# A minibinder against a Prevotella ECF sigma factor

The surface covered by this 67-residue helical binder spanned two regions of its target, an ECF-subfamily RNA polymerase sigma-70 factor from Prevotella. The N-terminal helices offered aromatic and aliphatic side chains bordered by charges, while the C-terminal region combined a hydrophobic patch with exposed loop backbone.

Target sequence: MIKLDEKEETRIAEGLHKRDTSAMRTFYNLYAGIFMTVCLRYIADSDDAKDVLQDAFIKIFTKIESFEYRGRGSLLAWSKQVVVMEALGFLRNKRTLPLVHEEQLPEQDDKADIAVDDIPEEALLQMVQSLPDGYRTVFNLYVLENKSHKEIGEILGIRAKSSASQLSRAKSILKQQIVSYRKGVKL

Starting binder: RAARRAGLSPEEQARFDLLDAWQPDWLGSDRDRRAWRAALRNMKDRIAFIFSPGGPDLEEARRRMPV

Folding the sequences together gives this model.
């Protein structure tokens, strides 16, 4: 993971505040690939994800005036939140958020573990993309964006208890997909 | 492309045009592919951590693997 020291991050933030094209290009070069993986974790269609990523960068460069630097990593964290919010807005416009599917009853997630070391990263991404929309969104926010169930509830307009239940179901579905992948059911 | 651009303010249109010029095929760029692969590895590591044997809860994982 690319993480700049505080001097470098501050210099980029200052350049962005000045609308310096060189600073914008440097920022893009550092983070476009990272932010694209963020988009693709929410949005499976790569053309849609590319459009969302572009819109997110436009918003970052436009809204940078409201950003207050608060130490190392704060520019990246703020920017990633803009990307996540743009992806969520896209999903909302497609009327897929928030969705709760009752198509299957998730297994209890006891102490049963599952190794993922032998699963290719791209296959794991596809498994995440195949989660039902509501479960996929909660999974991303909790596991990959470090949001609490309370924060997820505020973001999605659901109760924290509902966020916890949807995470549990997402984990159960993902476990089954990993098991199926290992059994040679390659799709 | 023209439809997405037309709905933007003039300032946003200028940034749209810069980004469009920078990214004719962003998935084909070695720079973007390297950052992409690193981000996918980070995703896999976080997922592996929450599914590890006897693994800690997600609160513990968040403390050990900051994003």
């Amino acid at each position: 993971m690319i993480k700049l020291d505080e001097k470098e991050e501050t210099r980029i933030a200052e350049g962005l505040h000045k609308r310096d094209t060189s600073a914008m290009r440097t920022f893009y070069n550092l983070y476009a690939g990272i932010f694209m993986t963020v988009c693709l974790r929410y949005i499976a269609d790569s053309d849609d994800a590319k459009d969302v990523l572009q819109d997110a960068f436009i918003k970052i460069f436009t809204k940078i005036e409201s950003f207050e630097y608060r130490g190392r990593g704060s520019l990246l964290a703020w920017s990633k939140q803009v990307v996540v919010m743009e992806a969520l807005g896209f999903l909302r416009n497609k009327r897929t958020l928030p969705l709760v599917h009752e198509e299957q009853l998730p297994e209890q997630d006891d102490k049963a573990d599952i190794a993922v070391d032998d699963i290719p990263e791209e296959a794991l991404l596809q498994m995440v993309q195949s989660l039902p929309d509501g479960y996929r969104t909660v999974f991303n926010l909790y596991v990959l964006e470090n949001k609490s169930h309370k924060e997820i509830g505020e973001i999605l307009g659901i109760r924290a208890k509902s966020s916890a239940s949807q995470l549990s179901r997402a984990k159960s579905i993902l476990k089954q997909q990993i098991v199926s992948y290992r059994k040679g059911v390659k799709l | 492309r023209a439809a997405r651009r037309a709905g933007l303010s003039p300032e946003e249109q200028a940034r749209f045009d810069l980004l469009d010029a920078w990214q004719p095929d962003w998935l084909g760029s070695d720079r973007d592919r390297r950052a992409w692969r690193a981000a996918l590895r980070n995703m896999k590591d976080r997922i592996a951590f929450i599914f590890s044997p006897g693994g800690p809860d997600l609160e513990e994982a968040r403390r050990r693997m900051p994003v």

All structures and binding effects described here were predicted by computation, and none was measured. Each variant was compared with the reference, the best design up to that point. Swaps always refer to binder residues.

## 1. Arg15→Phe/Ser52→Lys

The modelled interface was essentially unchanged, and the starting design remained the reference. In binder helix 2, Phe15 removed a positive charge beside target Arg19 and added packing against target Met24 and Thr62, without evident benefit. Loop position 52 stayed peripheral.

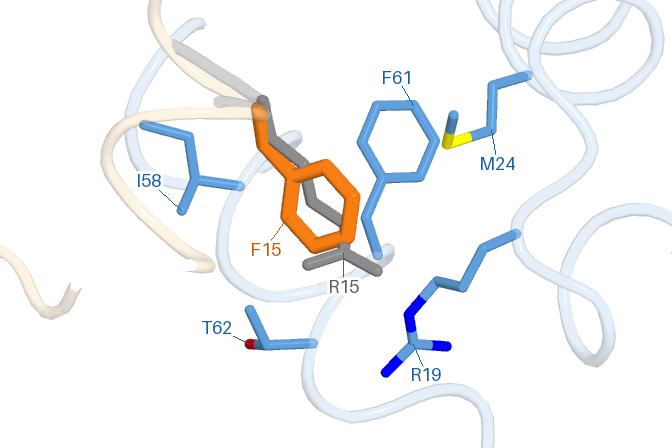
Arg15→Phe beside target Arg19, Met24, Phe61 and Thr62, with the old side chain gray, the new one orange and target residues blue. These views use one predicted model apiece and draw its polar contacts as dashes; the discussion ignores those that don't recur across predictions.

## 2. Trp26→Val/Trp36→Ala

The modelled interface improved greatly, and this variant became the reference. Both tryptophans, on binder helices 2 and 3, had leaned on target Met36 and its surroundings. Val26 instead met target Tyr28 and Asn29, while Ala36 rested on target Gly33. The smaller side chains may have let the helices settle better, although neither swap was tested alone.

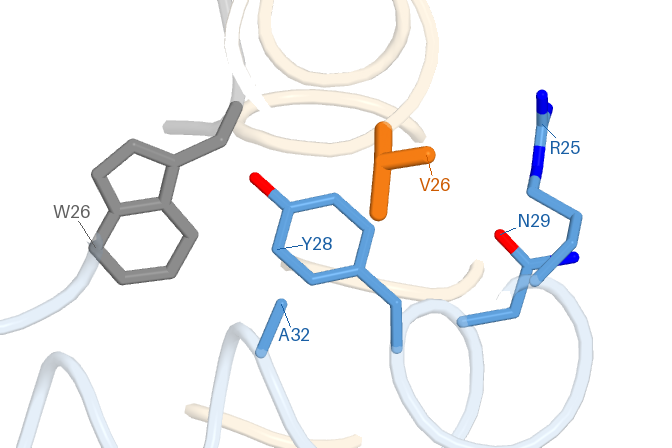
Trp26→Val near target Tyr28 and Asn29, with the old binder superimposed on the new pose.

## 3. Arg4→Trp/Asp20→His

This pair was computed to be strongly unfavorable and was dropped. In binder helix 1, Arg4 had formed salt bridges to target Asp51 and Asp55 and a hydrogen bond to Gln54. Tryptophan offered only packing on target Asp55 and Ile58, probably a poor exchange at an acidic site. Position 20 grazed target Gln54 before and after.

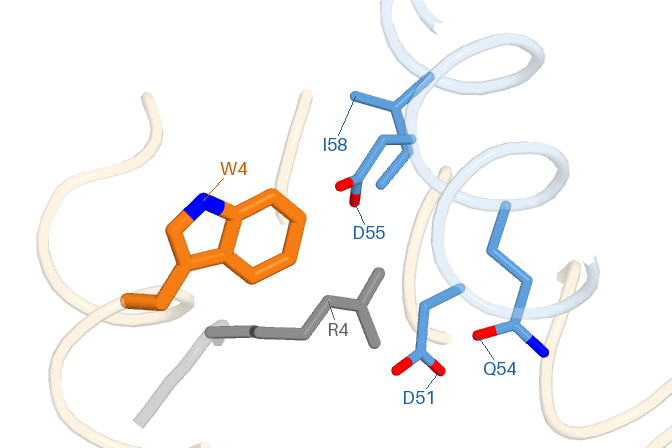
Arg4→Trp with target Asp51, Gln54, Asp55 and Ile58.

## 4. Arg15→Tyr/Asp32→Phe

The modelled interface improved, and both swaps entered the reference. Tyr15 replaced a like-charge encounter with target Arg19 by a hydrogen bond. In helix 3, Phe32 gave up a hydrogen bond to the backbone of target Gly33 but covered Ala32, Gly33 and Met36, a nonpolar target patch plausibly suited to a flat ring. Either swap could have contributed.

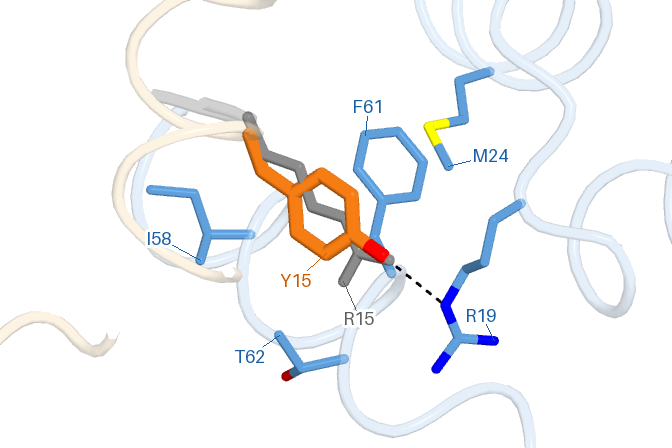
Arg15→Tyr among target Arg19, Met24, Ile58, Phe61 and Thr62.

## 5. Gln23→Glu/Pro56→Asp

These swaps were computed to be favorable and were carried forward. Loop residue Pro56 had made no lasting contact, whereas aspartate formed a salt bridge with target Lys171 and a backbone hydrogen bond to Tyr142. Position 23 still only brushed the target, making Asp56 the likelier, though unproven, contributor.

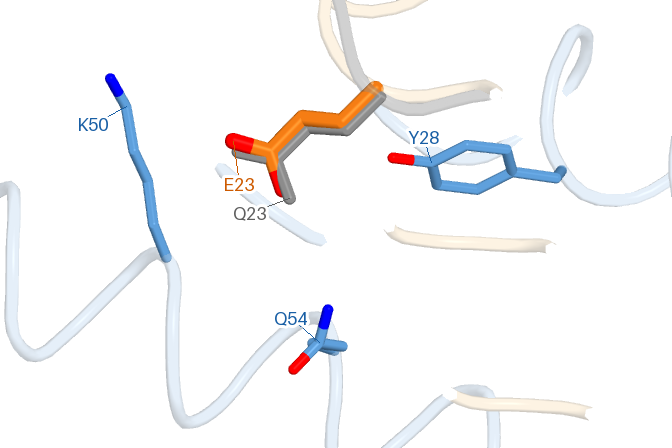
Gln23→Glu near target Tyr28, Lys50 and Gln54.

## 6. Tyr15→Ile/Val26→Thr

The modelled interface held level, so the reference stood. Ile15 lost the hydrogen bond to target Arg19 but still touched Met24, Ile58 and Phe61. Thr26, similar in size to valine, stayed against target Tyr28 and hydrogen-bonded to Asn29.

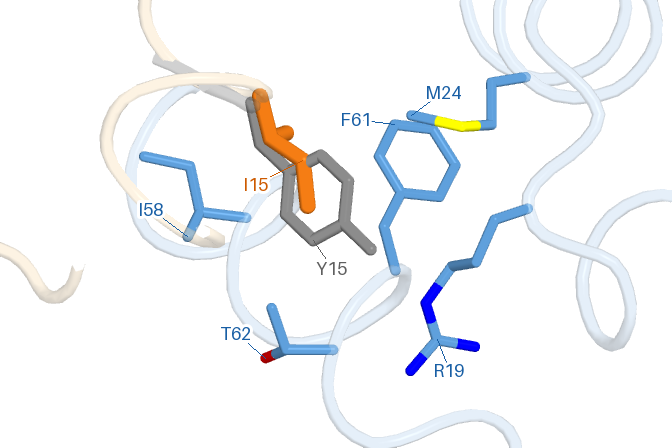
Tyr15→Ile beside target Arg19, Met24, Ile58 and Phe61.

## 7. Tyr15→Val/Ile50→Ala

The computed effect was neutral, and neither swap was kept. Val15 retained only target Ile58 and Phe61. In helix 3, Ala50 lost target Tyr142 but kept Val143 and made a backbone hydrogen bond to Lys171. Neither binder position appeared to need bulk.

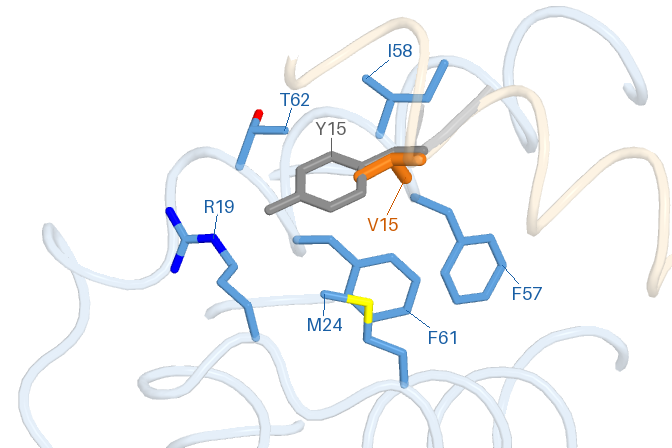
Tyr15→Val near target Arg19, Ile58 and Phe61.

## 8. Phe32→Val/Lys44→Ile

The modelled interface deteriorated, and the variant was set aside. Val32 scarcely reached the patch that phenylalanine had covered. In helix 3, Ile44 still touched target Glu121 and Leu124 but could not reproduce lysine's hydrogen bonds to the backbone of Asp117 and Ile119. Both losses may have mattered.

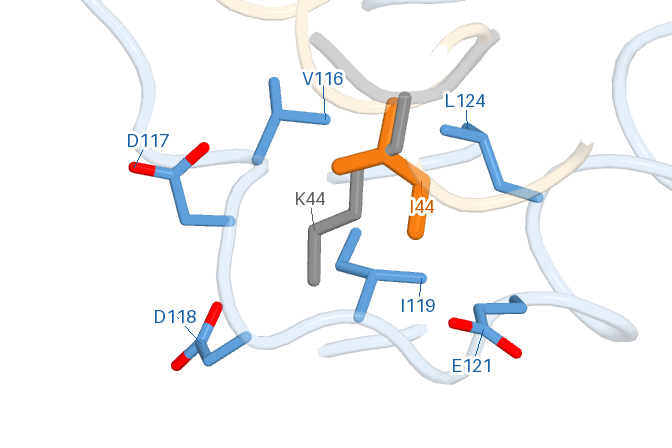
Lys44→Ile with target Asp117, Ile119, Glu121 and Leu124.

## 9. Arg4→Gln/Arg62→Gln

Replacing both arginines was computed to be unfavorable, leaving the reference in place. Gln4 lost the salt bridges to target Asp51 and Asp55. In helix 4, Gln62 stayed against target Asn146 but lost the hydrogen bond to its backbone and the salt bridge to Glu151. Shorter, neutral side chains apparently served these acidic sites less well.

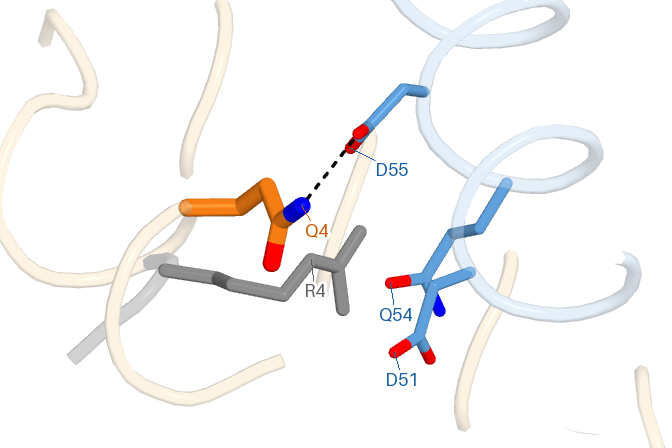
Arg4→Gln beside target Asp51, Gln54 and Asp55.

## 10. Glu12→Asn/Lys44→Arg

No appreciable change was computed, and the reference stayed. Asn12, in helix 2, lay against target Ile58 as glutamate had. Arg44 preserved the hydrogen bonds to the target's loop backbone and added a salt bridge to target Glu121, which brought no net advantage.

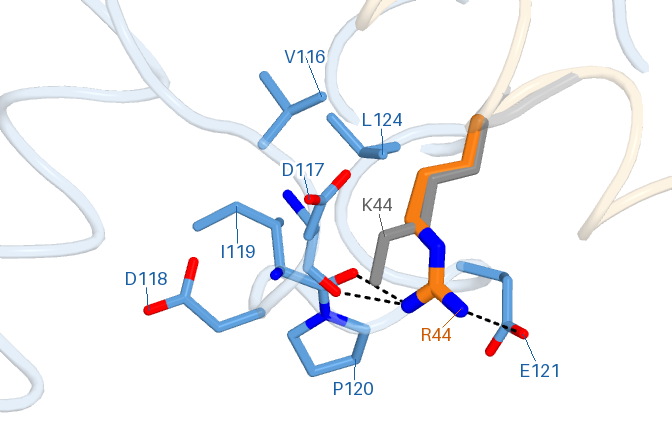
Lys44→Arg with target Val116, Asp117, Ile119 and Glu121.

## 11. Leu27→Arg/Phe51→Tyr

The modelled interface neither improved nor deteriorated, and the swaps were not retained. In helix 3, Tyr51 kept the ring's packing but traded a backbone pairing with target Ile114 for hydrogen bonds to the backbone of Lys171 and Lys175. Binder Arg27 brought a like charge near target Lys50, possibly offsetting any gain.

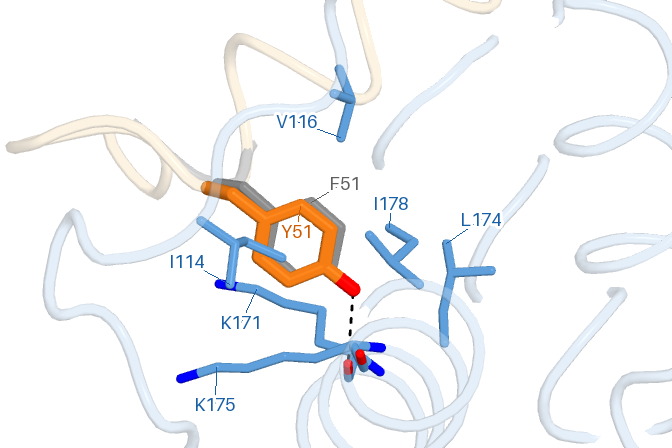
Phe51→Tyr among target Ile114, Lys171, Leu174 and Lys175.

## 12. Arg4→His/Arg37→Glu

This variant was computed to be on a par with the reference, which remained. His4 lost arginine's salt bridges but lay against target Asp51 and hydrogen-bonded to Asp55. Binder Arg5 also formed a salt bridge to that aspartate, perhaps compensating. Position 37 went from marginal contact to none that persisted.

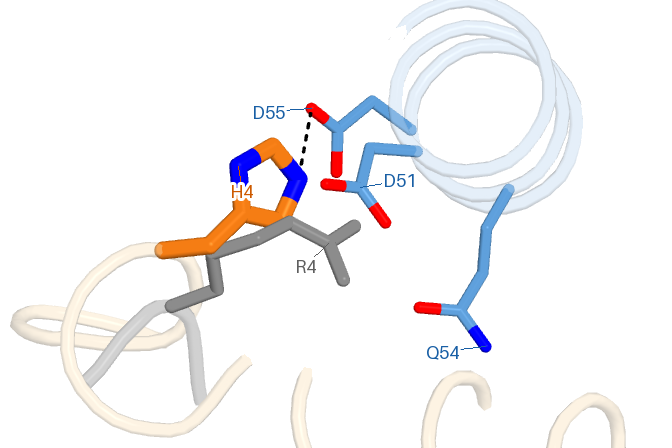
Arg4→His near target Asp51, Gln54 and Asp55.

## 13. Leu40→His/Ile47→Trp

The modelled interface deteriorated, and both helix 3 swaps were discarded. Ile47 had touched target Phe139, whereas tryptophan also reached Leu124, Val128, Leu174 and their neighbors. Yet binder Ile50 and Asp56 lost their contacts with target Tyr142, suggesting that the ring displaced nearby structure. His40 kept leucine's partners but put a polar group against target Leu125, another possible cost.

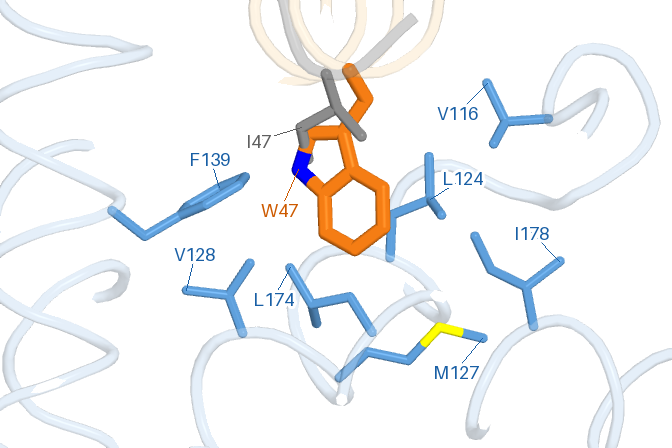
Ile47→Trp among target Leu124, Val128, Phe139 and Leu174.

## 14. Ala36→Phe/Ile50→Ala

The pair was computed to be neutral and was not adopted. Phe36 exchanged target Gly33 for Met36, Thr37 and Leu40, while binder Ala50 again lost target Tyr142. A ring was thus tolerated at position 36, arguing against a strict need for a small residue there.

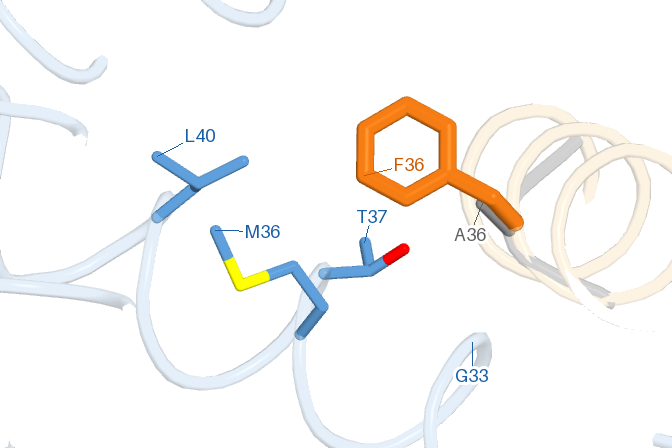
Ala36→Phe beside target Gly33, Met36, Thr37 and Leu40.

## 15. Phe16→His/Ala61→Gln

The modelled interface was little affected, and the reference held. His16 kept phenylalanine's packing on target Gln54 and Ile58 and hydrogen-bonded to the former. In helix 4, where alanine had hardly made contact, Gln61 bonded to target Asn146 and the backbone of Tyr142 and Val143. These hydrogen bonds may merely have replaced bonds to water.

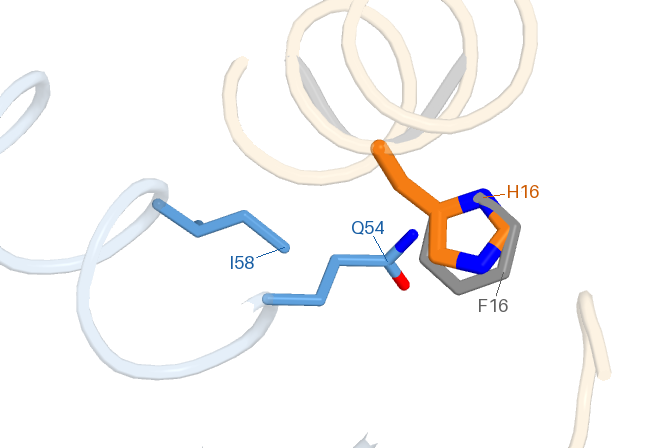
Phe16→His with target Gln54 and Ile58.

## 16. Met43→Arg/Ile47→Val

The modelled interface deteriorated sharply, and the variant was rejected. In helix 3, Met43 had nestled against target Arg41, Leu124, Leu125 and Leu144. Arginine lost target Leu124 and Leu125 and approached the like charge of Lys80. Binder Val47 kept target Phe139 and gained Leu124, so position 43 seemed the likelier cause, though it was not isolated.

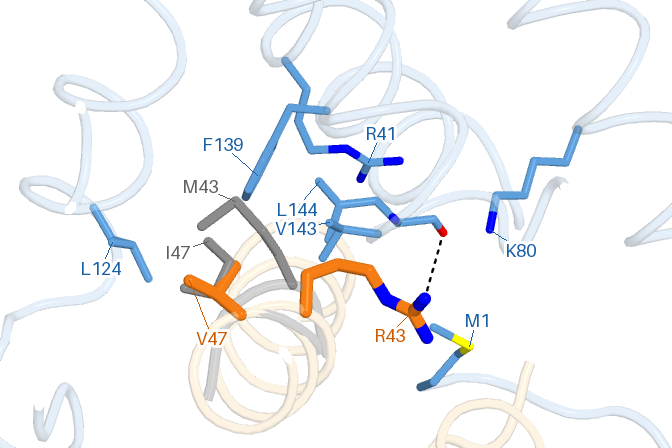
Met43→Arg/Ile47→Val among target Arg41, Lys80, Leu124, Phe139 and Leu144.

## 17. Arg41→Glu/Lys44→Arg

The computed effect was negligible, and the reference was retained. Arg44 again kept lysine's hydrogen bonds and paired with target Glu121. Binder Glu41 set a negative charge against that same glutamate, which Arg41 had only skimmed, so attraction and repulsion may have cancelled.

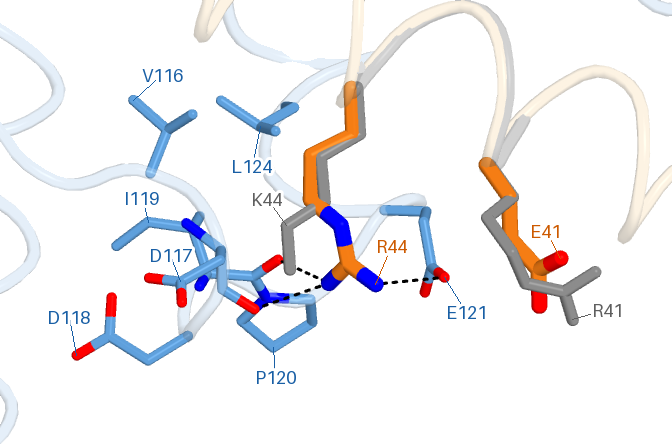
Arg41→Glu/Lys44→Arg near target Asp117, Ile119, Glu121 and Leu124.

## What the target wants from a binder

The best design was variant 5, carrying Arg15→Tyr/Gln23→Glu/Trp26→Val/Asp32→Phe/Trp36→Ala/Pro56→Asp. Its interface was modelled with confidence and computed to be far more favorable than the starting one.

Final binder: RAARRAGLSPEEQAYFDLLDAWEPDVLGSDRFRRAARAALRNMKDRIAFIFSPGGDDLEEARRRMPV

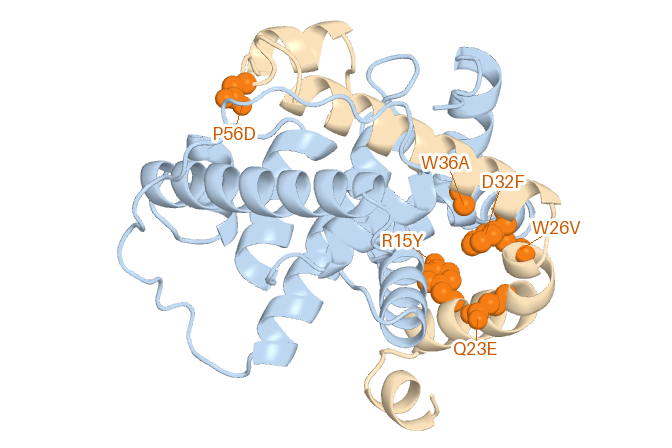
The final complex, with the target pale blue, the binder pale orange and side chains that differ from the start as orange spheres.

On the target's N-terminal helices, the predictions favored a nonpolar binder face built around Leu19 and Trp22, neither of which was varied, with a compact residue at 26 and an aromatic ring at 32. Position 15 accepted several side chains. Position 4 suited arginine facing the target's aspartates, although histidine was tolerated.

In the C-terminal region, they favored moderately sized hydrophobic residues at binder positions 40, 43 and 47, a ring at 51, and lysine or arginine at 44 to reach the target's backbone. Binder Asp56 and Arg62 supplied complementary charges. Because swaps came in pairs, individual assignments remained inferences, but the predictions argued against tryptophan at 4 or 47, a positive charge at 43, tryptophans together at 26 and 36, and giving up polar anchors without replacement.